# Mutations in an antibody Fv modelled against a WGR domain-containing protein

The target was a WGR domain-containing protein from Burkholderiales.

Target sequence: MKTNREQPFAVGKYLVSPLSRRIDAGGFAASVSIRSGRGTGTHDRVFRFAASFDTREGALRHAAEQGREWAQRALLA

Starting Fv, with VH and VL each numbered sequentially: VH: QVQLVQSGAEVKKPGASVKVSCKAFGYTFTDYYMHWVRQAPGQGLEWVGWINIKSLMINYAQKFQGRVTMTRDTSISTAYMELSRLRSDDTAVYYCARAEDPTKAMDIWGQGTMVTVSS VL: DIQMTQSPSSVSASVGDRVTIACRASESVSNYLNWYQQRPGKAPQLLIYAASNLQSGVPSRFSGSGSGTDFTLTINSLQPEDFATYYCQQVDDFIFTFGGGTKLEIK

All structures and binding effects described here were predicted by computation, and none was measured.

## 1. VH p.Ile58Leu

VH Ile58, in CDR-H2, lay against target Arg48 and shared a backbone-to-backbone hydrogen bond with it. No effect on affinity was expected from leucine, and the starting design remained the parent. The candidate could not be placed reliably, so it was uncertain whether this similarly sized hydrophobic residue kept those contacts.

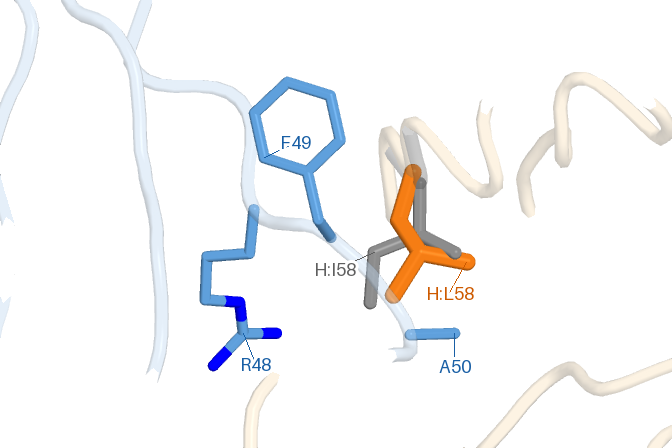
VH p.Ile58Leu, with the old side chain in gray, the new one in orange and target Arg48, Phe49 and Ala50 in blue. Each close-up shows one of several predicted models, with close polar atoms joined by dashes; the text goes by what most predictions agree on, which may be fewer bonds.

## 2. VH p.Tyr33Phe

VH Tyr33, in CDR-H1, only grazed target Trp70. The mutation seemed not to matter for predicted binding and was not kept. Phenylalanine made a similarly faint contact with target Arg73, suggesting that the lost hydroxyl had contributed little.

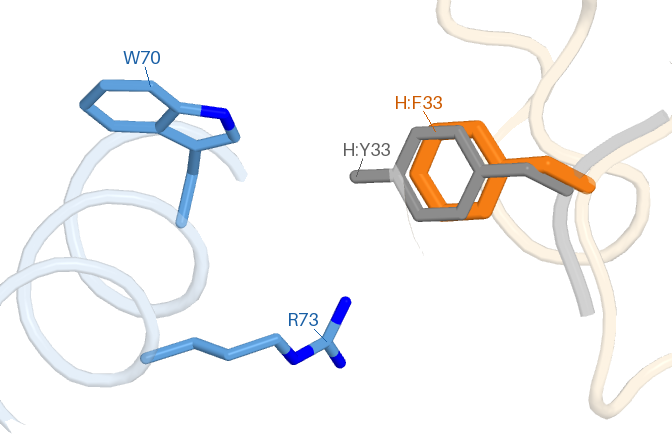
VH p.Tyr33Phe beside target Trp70 and Arg73.

## 3. VL p.Phe94Gly

VL Phe94, in CDR-L3, rested against target Arg45, Phe47 and Trp70. In this binder, glycine greatly boosted predicted binding, and the candidate became the parent.

Glycine only brushed target Trp70, and VL Asp93 lost its salt bridge to target Arg45. However, VL Ile95 now packed against that arginine, while VH Thr103 and VL Tyr32 reached target Ala77. Removing the bulky ring may have let the surrounding loops settle more favorably.

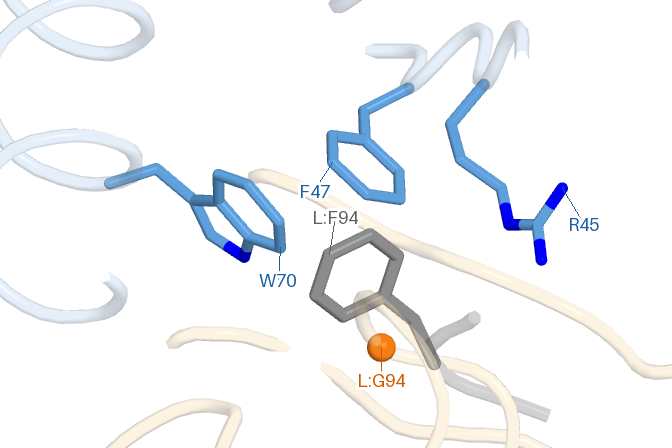
VL p.Phe94Gly with target Arg45, Phe47 and Trp70.

## 4. VH p.Met57Asp

VH Met57, in CDR-H2, nestled among target Phe47, Phe49, Gln66 and Trp70. Aspartate amounted to a large downgrade in modelled binding, and the parent was retained. No dependable pose emerged, but a short, charged side chain would plausibly suit this largely aromatic patch poorly.

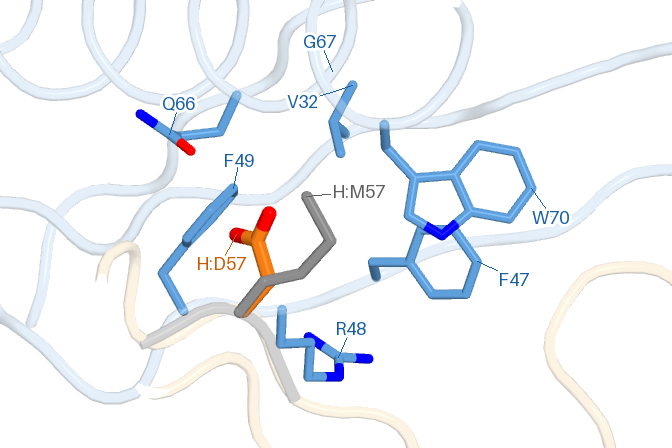
VH p.Met57Asp overlaid on the parent's pose, near target Phe47, Phe49, Gln66 and Trp70.

## 5. VL p.Tyr32Phe

VL Tyr32, in CDR-L1, leaned on target Ala77. The computed effect on affinity was negligible, leaving the parent unchanged. Phenylalanine preserved the contact, which apparently needed no hydroxyl, and new packing between VL Val29 and target Arg38 brought no evident benefit.

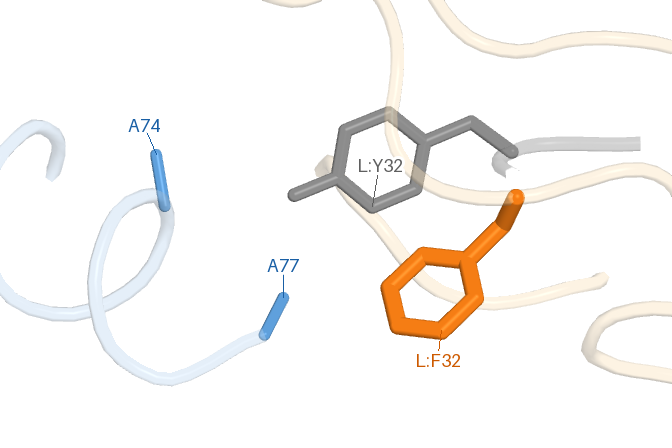
VL p.Tyr32Phe near target Ala74 and Ala77.

## 6. VL p.Glu27Arg + p.Gly94Ile

VL Glu27, in CDR-L1, skimmed target His43, and VL Gly94 scarcely reached target Trp70. The pair seemed to hurt predicted binding and was set aside.

VL Arg27 remained peripheral. VL Ile94 packed against target Arg45 and Phe47, but contacts between VH Pro102 and target Trp70, and between VL Ile95 and target Arg45, disappeared. Bulk at VL position 94 may again have hindered neighboring residues, although the charge reversal was not tested separately.

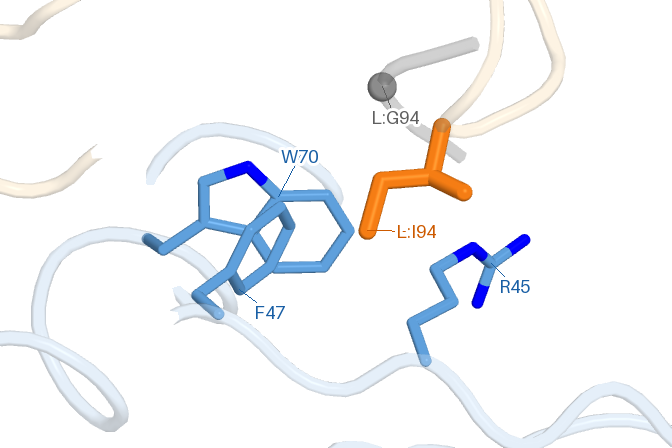
VL p.Gly94Ile with target Arg45, Phe47 and Trp70.

## 7. VH p.Leu56Gly

VH Leu56, in CDR-H2, contacted target Ala50 through packing and a hydrogen bond between their backbones. In this Fv, glycine sharply reduced predicted binding and was not adopted. The pose was uncertain, but glycine may have both removed packing and loosened the segment paired with the target backbone.

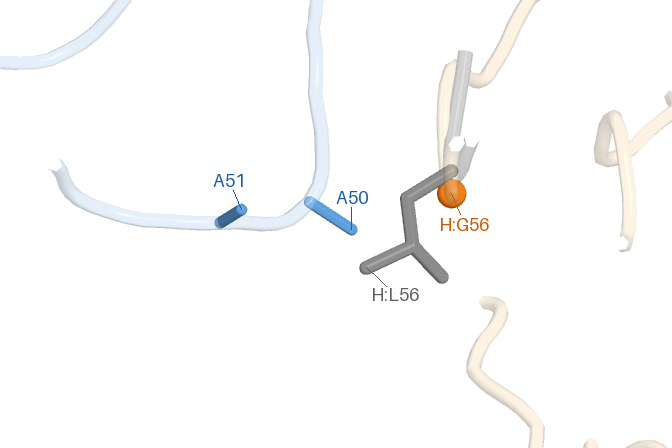
VH p.Leu56Gly overlaid on the parent's pose, beside target Ala50 and Ala51.

## 8. VH p.Met57His + VL p.Asp92Ser

VH Met57 occupied the target's aromatic patch. VL Asp92, in CDR-L3, formed salt bridges with target Arg38 and Arg45 and a backbone hydrogen bond to the latter. The combination represented a major downgrade in computed binding, so the parent stood.

No trustworthy pose was obtained. A polar ring in place of methionine, the loss of charge pairing, or both could have been responsible.

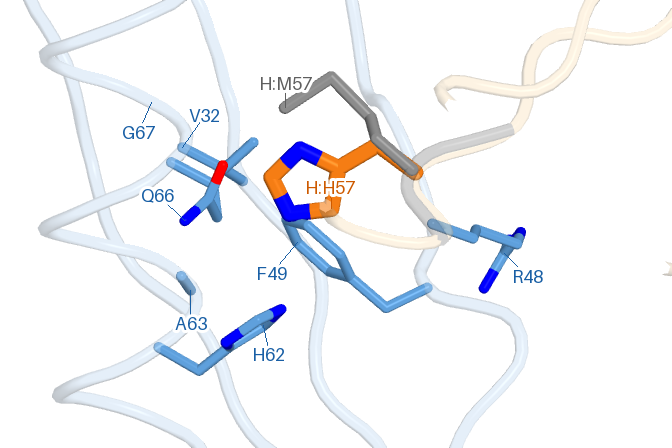
VH p.Met57His superimposed on the parent's pose, near target Phe49, His62 and Gln66.

## 9. VH p.Ile58Asp

VH Ile58 packed and paired backbones with Arg48 in a target strand. The predicted effect of aspartate on affinity was strongly detrimental, and it was not carried forward. Its contacts could not be assigned with confidence. Because leucine had been tolerated, nonpolar packing probably mattered more here than a charge complementary to arginine.

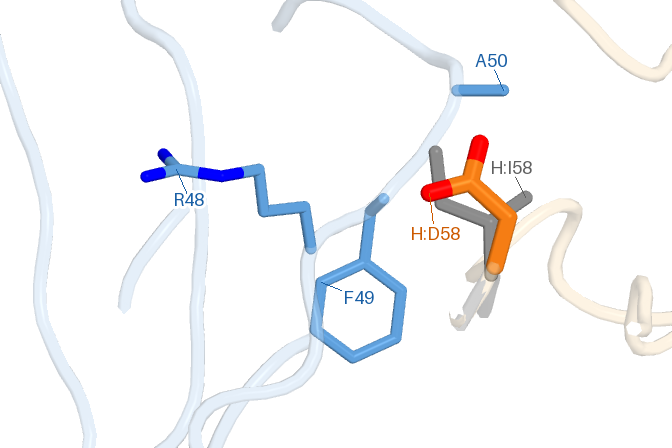
VH p.Ile58Asp overlaid on the parent's pose, alongside target Arg48, Phe49 and Ala50.

## 10. VH p.Met57Tyr

The flexible side chain of VH Met57 touched target Phe47, Phe49, Gln66 and Trp70. Tyrosine appeared to hurt modelled binding severely, and methionine stayed. The complex was again uncertain. Taken with the aspartate and histidine candidates, this suggested a site suited to a pliable, nonpolar chain over a charge or rigid ring.

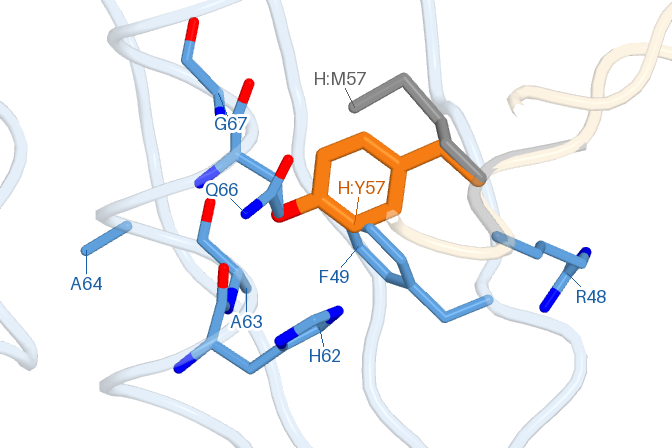
VH p.Met57Tyr superimposed on the parent's pose, near target Phe49, His62 and Gln66.

## 11. VH p.Asp101Glu

VH Asp101, in CDR-H3, lay against target Arg73. In this binder, glutamate did not appreciably alter predicted binding and was not retained. The longer side chain kept the packing and added a salt bridge to that arginine, whose benefit may have been offset by the costs of desolvation and lost mobility.

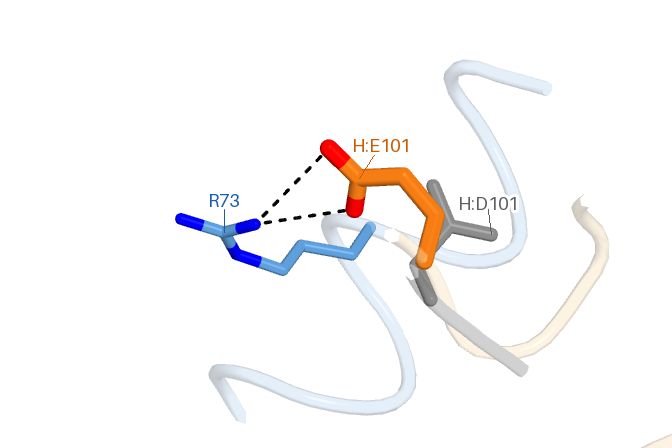
VH p.Asp101Glu beside target Arg73.

## 12. VL p.Tyr32Lys

VL Tyr32 still rested on target Ala77. Lysine amounted to a large upgrade in predicted binding, and this candidate became the parent, carrying VL p.Phe94Gly with it.

Lysine made no persistent target contact, and VH Met57 lost its packing against target Gln66. The contacts did not explain the gain.

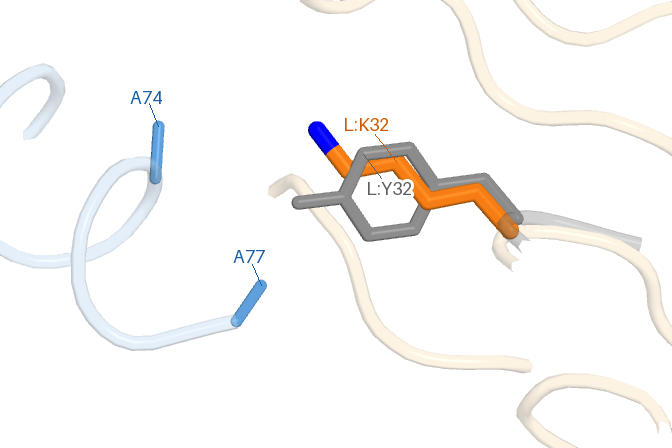
VL p.Tyr32Lys with target Ala74 and Ala77.

## 13. VH p.Pro102Tyr

VH Pro102, in CDR-H3, sat against Trp70 and Arg73 on a target helix. The expected effect on affinity was highly detrimental, and the parent was kept.

Tyrosine packed against target Trp70 and Ala74 and hydrogen-bonded to their backbones. However, VH Met57 traded target Trp70 for Gln66, VH Ile58 lost target Ala50, and VH Thr103 lost target Ala74. The large ring probably made its contacts at the expense of the wider fit.

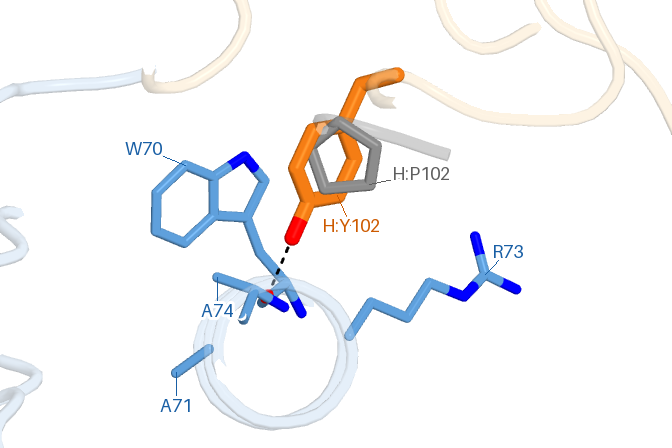
VH p.Pro102Tyr with target Trp70, Ala71, Arg73 and Ala74.

## 14. VH p.Thr103Ile

VH Thr103, in CDR-H3, contacted target Ala74 and Ala77. Isoleucine seemed to make no difference to computed binding and was left out. It touched the same alanines, suggesting that extra hydrophobicity offered little here.

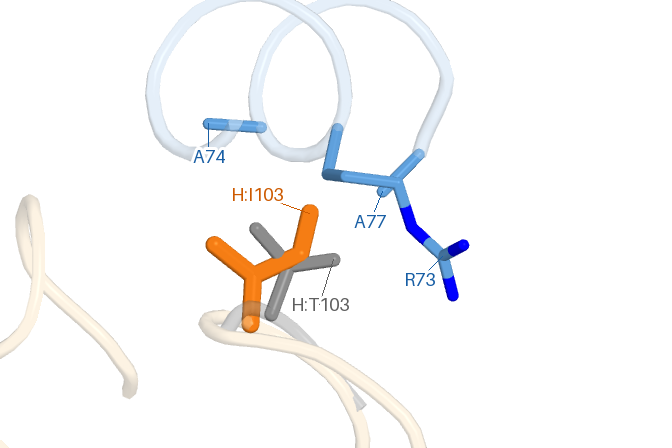
VH p.Thr103Ile near target Arg73, Ala74 and Ala77.

## 15. VL p.Asp93Gly

VL Asp93, in CDR-L3, hydrogen-bonded to target Tyr14 and Ser36, packed against Tyr14 and Trp70, and made a backbone hydrogen bond to Arg45. In this Fv, glycine reduced predicted binding, so aspartate remained. Only glancing contacts with target Arg45, Phe47 and Trp70 were seen, and the missing polar network likely accounted for the decline.

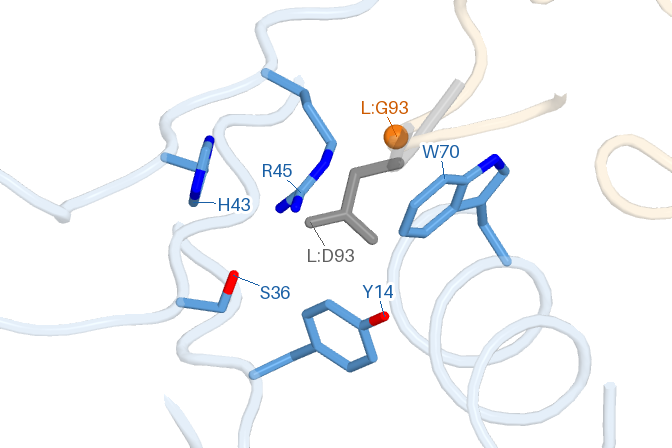
VL p.Asp93Gly with target Tyr14, Ser36, Arg45 and Trp70.

## 16. VH p.Asp101Gly + p.Thr103Asn

VH Asp101 lay against target Arg73, and VH Thr103 against target Ala74 and Ala77. Together the mutations represented an upgrade in modelled binding, and both were kept.

VH Gly101 only grazed target Arg73, and VH Asn103 brushed target Trp70 and Ala74, but VH Glu100 gained a backbone hydrogen bond to that arginine. CDR-H3 may have adjusted to the helix, although neither mutation could be credited alone.

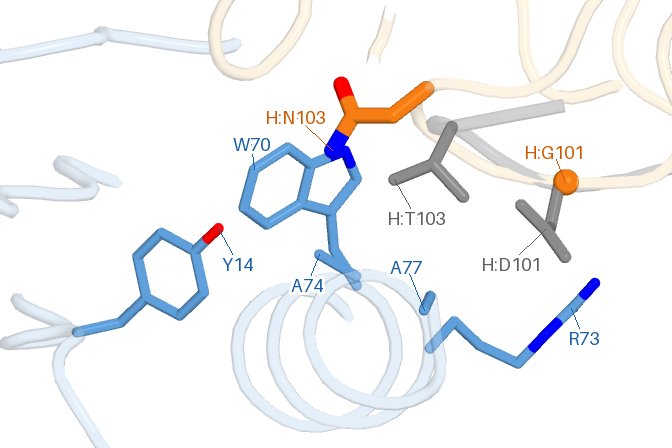
VH p.Asp101Gly + p.Thr103Asn with target Trp70, Arg73, Ala74 and Ala77.

## Final design and target preferences

Candidate 16 was the best overall, combining VH p.Asp101Gly + p.Thr103Asn with VL p.Tyr32Lys + p.Phe94Gly. Its interface was modelled confidently, and its predicted binding far exceeded that of the starting Fv.

Final sequence: VH: QVQLVQSGAEVKKPGASVKVSCKAFGYTFTDYYMHWVRQAPGQGLEWVGWINIKSLMINYAQKFQGRVTMTRDTSISTAYMELSRLRSDDTAVYYCARAEGPNKAMDIWGQGTMVTVSS VL: DIQMTQSPSSVSASVGDRVTIACRASESVSNKLNWYQQRPGKAPQLLIYAASNLQSGVPSRFSGSGSGTDFTLTINSLQPEDFATYYCQQVDDGIFTFGGGTKLEIK

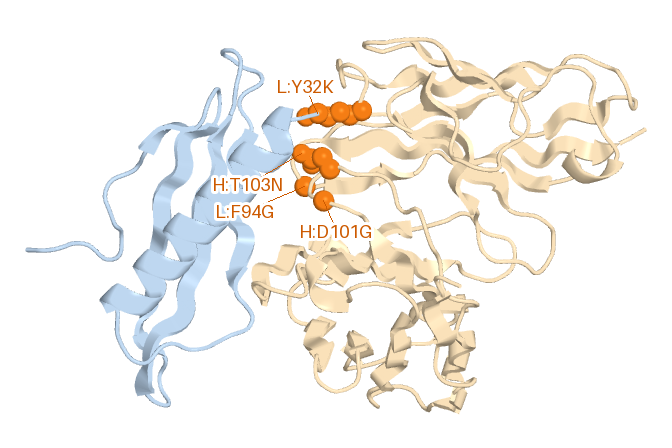
The final complex, with the target in pale blue, the binder in pale orange and side chains differing from the start as orange spheres.

The predictions favored an interface carried by CDR-H2 and CDR-L3. Aliphatic residues suited VH positions 56 and 58, whose backbones paired with target Ala50 and Arg48. Flexible VH Met57 fitted target Phe47, Phe49 and Trp70, with VH Trp50 and Asn59 also covering target Phe47. VL Asp92 supplied a countercharge to target Arg45, VL Asp93 supplied hydrogen bonds to target Tyr14 and Ser36, and compact VH Pro102 met the helix.

Around this core, the models preferred glycine at VL 94, the VH Gly101 and Asn103 pair, and lysine over an aromatic ring at VL 32, despite the like charge of nearby target Lys13. They disfavored aspartate at VH 57 or 58, tyrosine at VH 57 or 102, bulk at VL 94, and glycine at VH 56 or VL 93.